The target is a PadR family transcriptional regulator from Cupriavidus.

Target sequence: MRSRVNHQPPYSVASDMKRQFLGLLARVYVMQFAMEVPATVAMLAEMLMDYGFQVDIGSVRPLLRALQMEGYLESVLRDGIGRVYLLTELGREELATSRTRIDELYRRLHNPVAETVAMAPATVSHT

Starting minibinder sequence: MQELKDRVVELARRIKASGDEEEKRRLRREAYQTLFDLVFRAFDEGAADELREFAEEIRRRSSDGLGQFLALVADLGVDFMQ

Computed backbone of the complex, before any changes:
Amino acid sequence: MRSRVNHQPPYSVASDMKRQFLGLLARVYVMQFAMEVPATVAMLAEMLMDYGFQVDIGSVRPLLRALQMEGYLESVLRDGIGRVYLLTELGREELATSRTRIDELYRRLHNPVAETVAMAPATVSHT
Amino acid sequence: MQELKDRVVELARRIKASGDEEEKRRLRREAYQTLFDLVFRAFDEGAADELREFAEEIRRRSSDGLGQFLALVADLGVDFMQ
């Protein structure tokens, strides 16, 4: 039985936990978004801000670079749009490997409220 | 932690009551930010059971997509503390 009441990590561990928690969420959200639509850095940053992250384009670029180096994202230049990021086949496998916990998130995101907010690539809410 | 919990609940109520889409978007962003603050407070205090109880409370109060998503994020925070 896990002792959840008394789990008190050292200060440095707590700081690492916060960073890792946000990093995990941001990676999952970016991969899911890039699987559904080709996305610019600006689109990805705005999506993350809509989910409560305090980010800008400058802070999102290192995340995208890391995902590219891991082979989960690739990018291409698209005429009239600029550089867009796409989820690779390896990225799809990585997302699916985490599927047990993500399947519940996917069901929640298909709720009408979540789908209205999360699935729109535009920066402004519909209607 | 009670202040942050109350704020998340209040923000969810205001979102549901709002007829202004731009206000709803701003309030949802604030609700997610407040939820992160709550999760981080739980990390600092080792309060995994308190965070779990809050996620269960949100789930009991709300069946709408926003409430379920807030509860899911809180549950992920609890799992991360284990």

Every structure and every effect on binding described here was computed, not measured.

The first mutant carried D75Y, and the predicted outcome was a gain of affinity. Asp75, on the binder's fourth helix, had no steady partner. Tyrosine lay against the target's Tyr106, Leu109 and His110 and hydrogen-bonded to the histidine, so its ring probably covered a patch that the short carboxylate could not use. This mutant became the parent for the next changes.

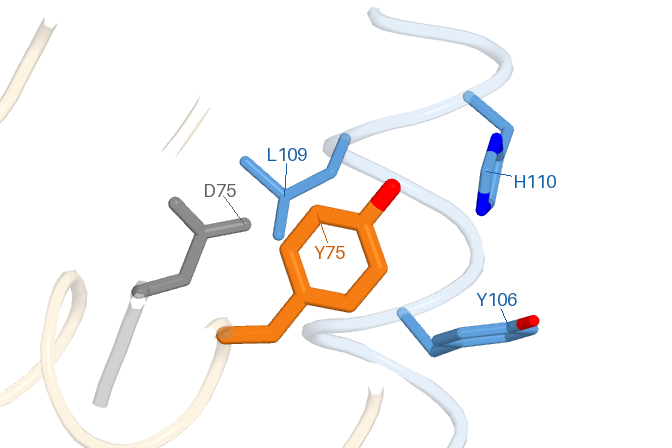
D75Y beside target Tyr106, Leu109 and His110, with the old side chain in gray, the new one in orange and target residues in blue. Dashes in these pictures mark polar contacts in a single prediction; the description keeps to bonds found in a majority of the models.

The F43Y mutant's predicted affinity decreased relative to the parent. Phe43, on the binder's second helix, had rested against target Met17, Lys18 and Phe21. Tyrosine kept Met17 but traded the others for Val13 and Ala14, perhaps because accommodating the hydroxyl drew the ring away from Phe21.

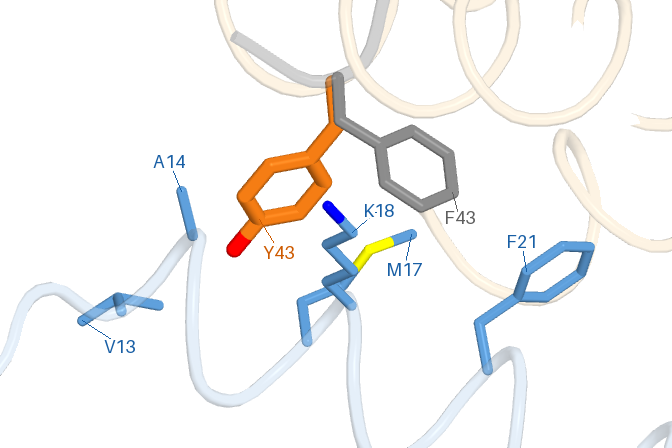
F43Y with target Val13, Ala14, Met17, Lys18 and Phe21.

With F40W, the modelled interaction was severely undermined. One helical turn from position 43, the binder's Phe40 had fitted against target Lys18, Phe21 and Leu22. Tryptophan may be too bulky for that space, but the mutant could not be placed reliably on the target, leaving its contacts unknown.

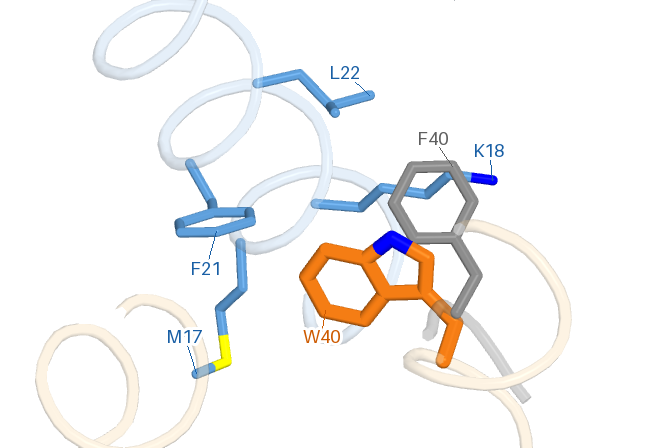
F40W with target Met17, Lys18, Phe21 and Leu22.

Bearing F36I, the binder was predicted to bind much less strongly. Phe36 had reached from the second helix to target Phe21, Leu22, Leu25, Gly52 and Phe53. Isoleucine retained only Leu22, and the salt bridge from binder Arg25 to target Glu46 disappeared. A shorter, branched side chain apparently could not fill this hydrophobic pocket.

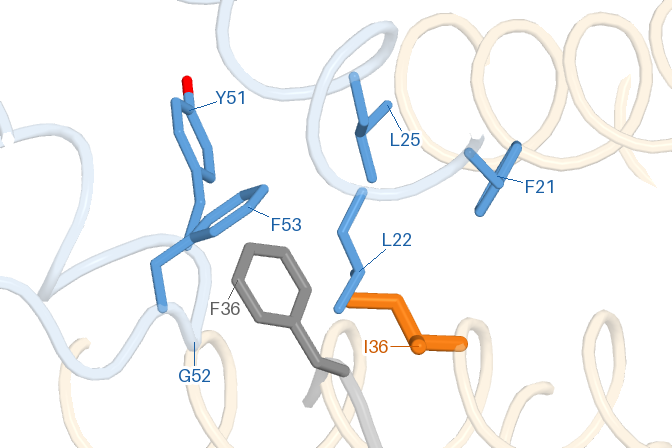
F36I among target Phe21, Leu22, Leu25, Tyr51, Gly52 and Phe53.

For Q33D, the prediction was a large loss of affinity. Gln33, also on the binder's second helix, had leaned on Gly52 in a target loop. Aspartate is shorter and charged, which might suit that stretch of backbone poorly, though there was no trustworthy model of the complex to support the idea.

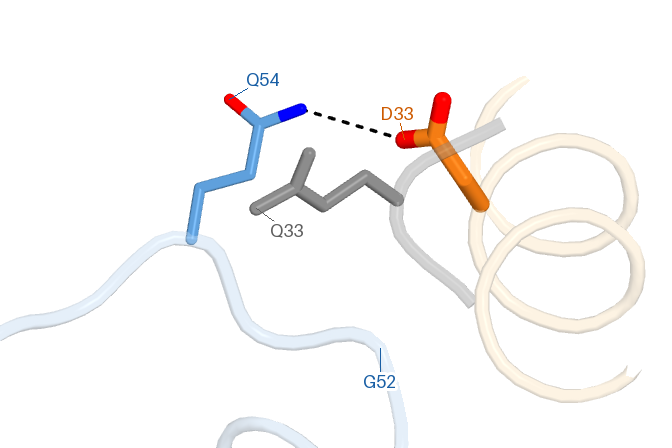
Q33D near target Gly52 and Gln54.

The Y32V mutant's computed affinity fell sharply. The binder's Tyr32 had touched target Tyr51, and valine still did, but binder Arg25 lost its salt bridges to target Glu46 and Asp50. The larger ring may have helped hold this end of the second helix in position.

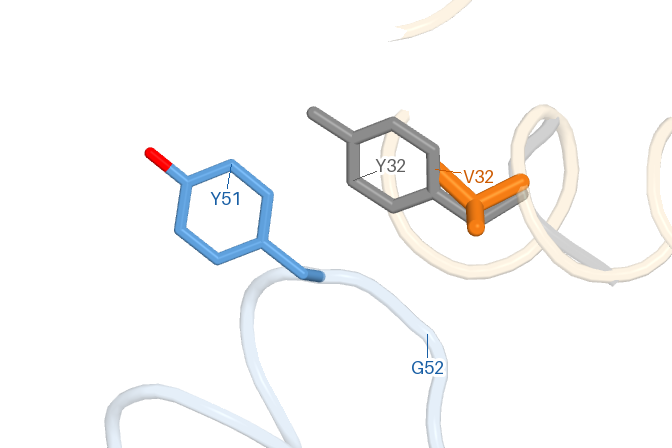
Y32V near target Tyr51 and Gly52, with the old binder laid onto the new pose.

F36N greatly weakened the predicted interaction. Asparagine gave up the hydrophobic pocket occupied by binder Phe36 and hydrogen-bonded to target Tyr29 instead. The binder shifted, separating its Arg25 from target Glu46 and its Gln33 from target Gly52. Together with the isoleucine result, this suggests that the pocket needs a large nonpolar ring.

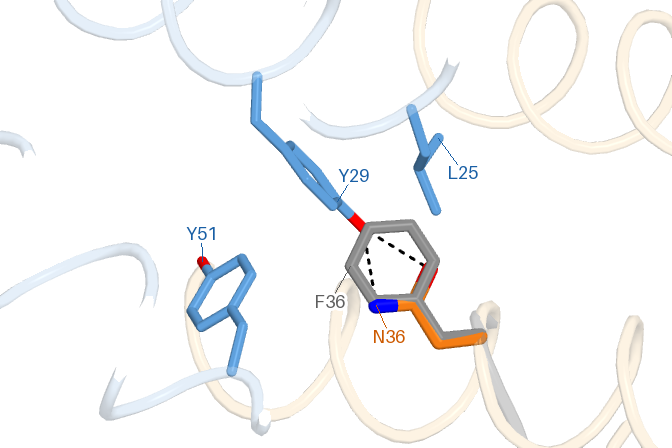
F36N near target Leu25, Tyr29 and Tyr51, with the old binder superimposed on the new pose.

With D79A, the binder was expected to hold the target more strongly. Asp79, on the fourth helix, had pressed against target Leu105, whereas alanine only grazed Leu109. Binder Arg29 also picked up a hydrogen bond to the backbone of target Met49. The benefit plausibly came from removing a charge from a greasy surface. This mutant, carrying D75Y and D79A, became the parent.

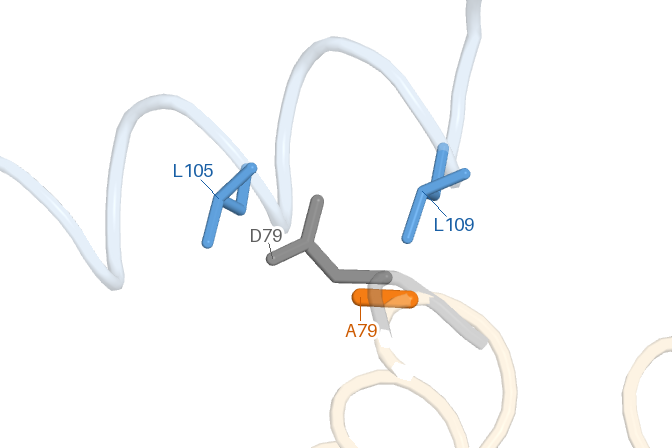
D79A beside target Leu105 and Leu109.

Next came L76D, with a predicted loss of affinity. Leu76, on the binder's fourth helix, had contacted target Phe21 and Leu25, and aspartate kept only Phe21. Binder Phe36 also lost touch with that ring. A new hydrogen bond from binder Arg59 to target Tyr106 seemingly could not offset the cost of putting a charge among hydrophobic residues.

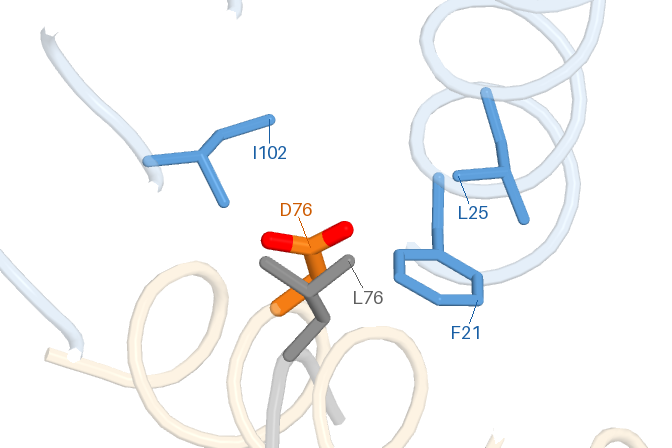
L76D with target Phe21, Leu25 and Ile102.

When F43Y was tried on the updated parent, computed affinity decreased again. Tyrosine sat against target Ala14 and Met17, abandoning the contacts phenylalanine had made with Lys18 and Phe21. The repeat strengthened the case that a hydroxyl fits poorly here.

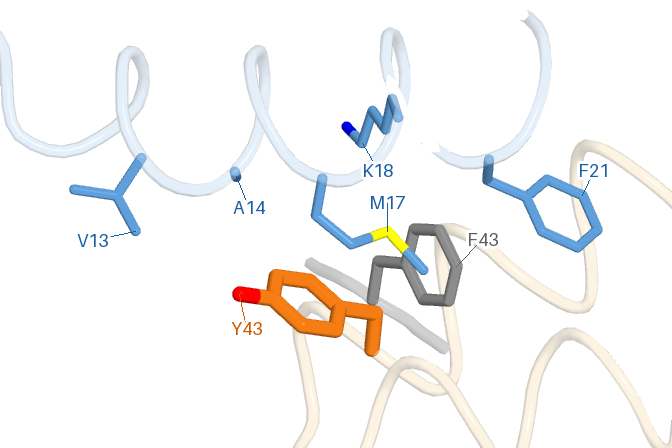
F43Y in the updated parent, with target Val13, Ala14, Met17, Lys18 and Phe21.

Owing to G77E, the modelled interaction was badly undermined. Gly77, on the binder's fourth helix, had just brushed target Phe21. No dependable pose emerged for the mutant, but a spot occupied by glycine may simply lack room for a long, charged side chain.

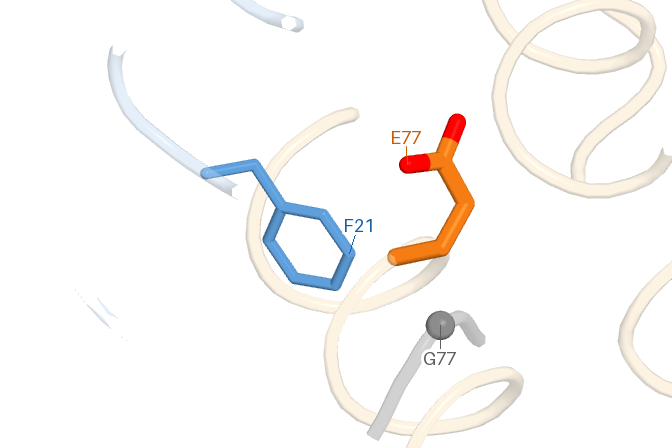
G77E beside target Phe21.

Carrying V39M, the binder was predicted to bind less strongly. Both valine and methionine reached target Phe21 from the second helix. Elsewhere, binder Arg29 exchanged its hydrogen bond to target Met49 for a salt bridge to Glu46, and binder Phe80 gained contact with target Met17. These contacts do not readily explain the decline.

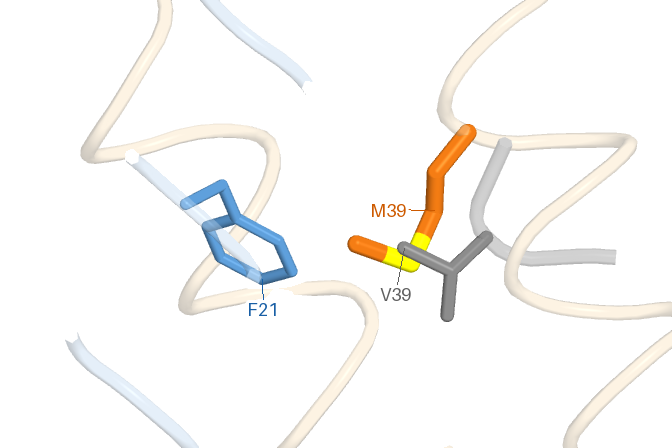
V39M beside target Phe21.

The computed result for F40A was a large loss of affinity. Alanine kept the contact that binder Phe40 had made with target Lys18 but could not reach Phe21 or Leu22. Binder Phe36 also parted from target Phe21, and the lysine switched its salt bridge from binder Asp44 to Asp37. With both alanine and tryptophan faring poorly, phenylalanine looked well matched to the space.

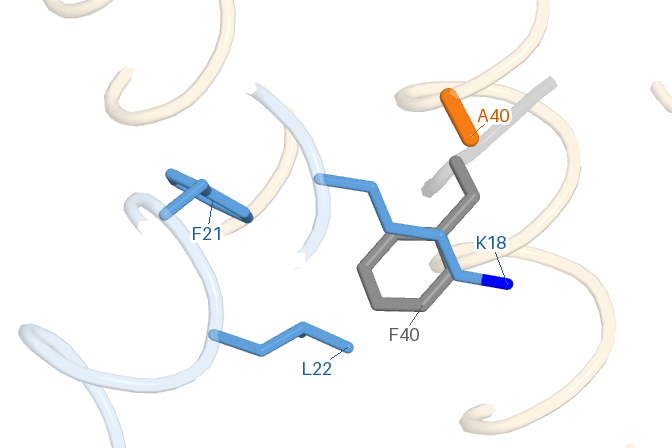
F40A with target Lys18, Phe21 and Leu22.

The F69H mutant's predicted affinity increased. Phe69, on the binder's fourth helix, had nestled against target Tyr29 and Tyr51. Histidine preserved both contacts and added a hydrogen bond to Tyr29, which probably made a polar ring the better partner. Meanwhile, binder Arg29 swapped its hydrogen bond to target Met49 for a salt bridge to Glu46. F69H joined the parent.

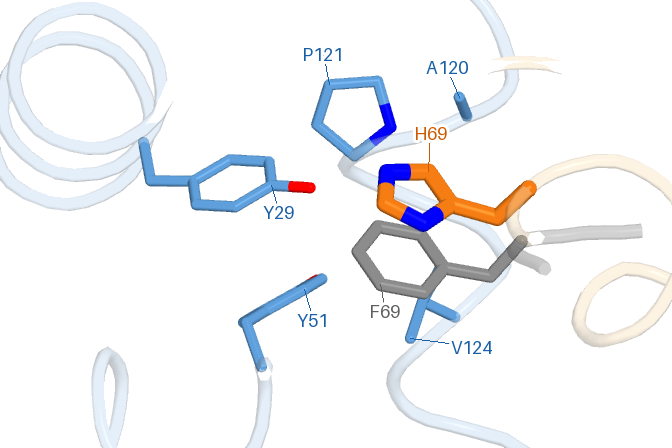
F69H with target Tyr29, Tyr51, Ala120, Pro121 and Val124.

D44E left the modelled interaction essentially undisturbed. Asp44, on the binder's second helix, had formed a salt bridge with target Lys18, while the longer glutamate merely skimmed Pro9 and Ala14. That bridge therefore seemed to contribute little. The parent kept its aspartate.

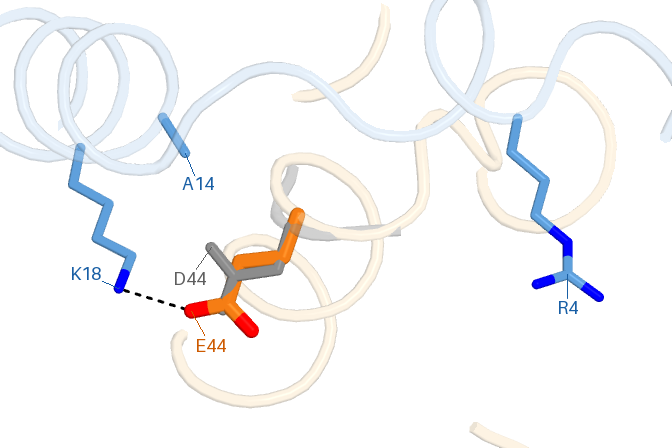
D44E with target Arg4, Ala14 and Lys18.

Bearing E56H, the binder was predicted to bind with about the same strength. On its third helix, glutamate and histidine alike made only glancing contact with target His110, consistent with a position at the edge of the interface. The change was not kept.

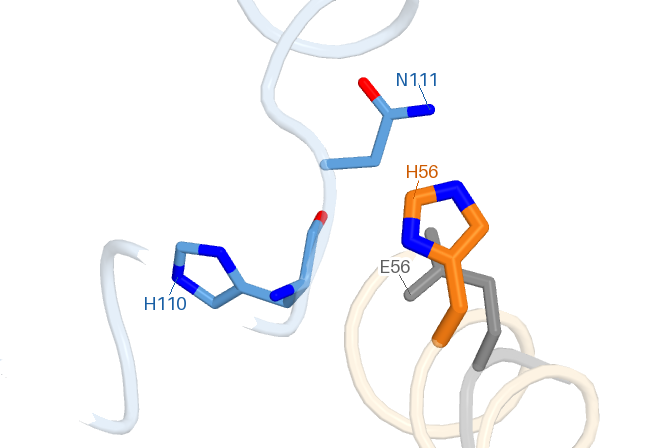
E56H near target His110 and Asn111.

The best design overall combined D75Y, D79A and F69H. It was predicted to bind far better than the starting sequence, and its interface was modelled with confidence.

Final sequence: MQELKDRVVELARRIKASGDEEEKRRLRREAYQTLFDLVFRAFDEGAADELREFAEEIRRRSSDGLGQHLALVAYLGVAFMQ

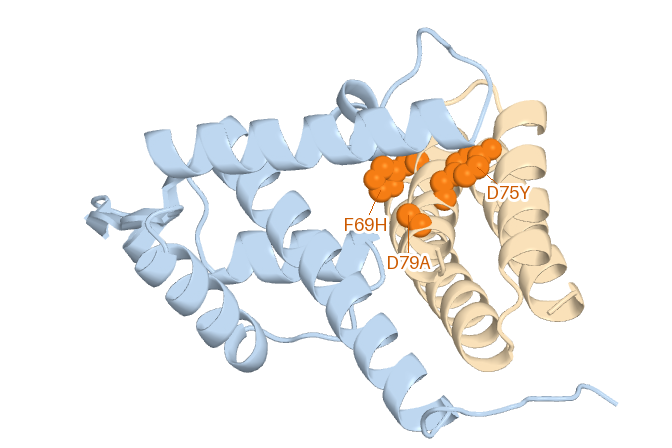
The final complex, with the target in pale blue, the binder in pale orange and the side chains changed by F69H, D75Y and D79A as orange spheres.

Against this target, the predictions favor a hydrophobic face built around the target's Phe21 and neighboring leucines. On the binder's second helix, that means phenylalanine at 36, 40 and 43, with a compact valine at 39. Binder Tyr32 and Gln33 are worth preserving opposite target Tyr51 and Gly52, while binder Arg25 and Arg29, neither of which was varied, complement the target's acidic Glu46 and Asp50.

On the binder's fourth helix, the predictions favor rings that can hydrogen-bond at 69 and 75, leucine at 76, glycine at 77 and a small, uncharged residue at 79. Binder positions 44 and 56 appear more forgiving. The choices to avoid are acidic side chains at 33, 75, 76, 77 and 79, loss of the rings at 32, 36 and 40, and extra bulk at 39, 40 and 43.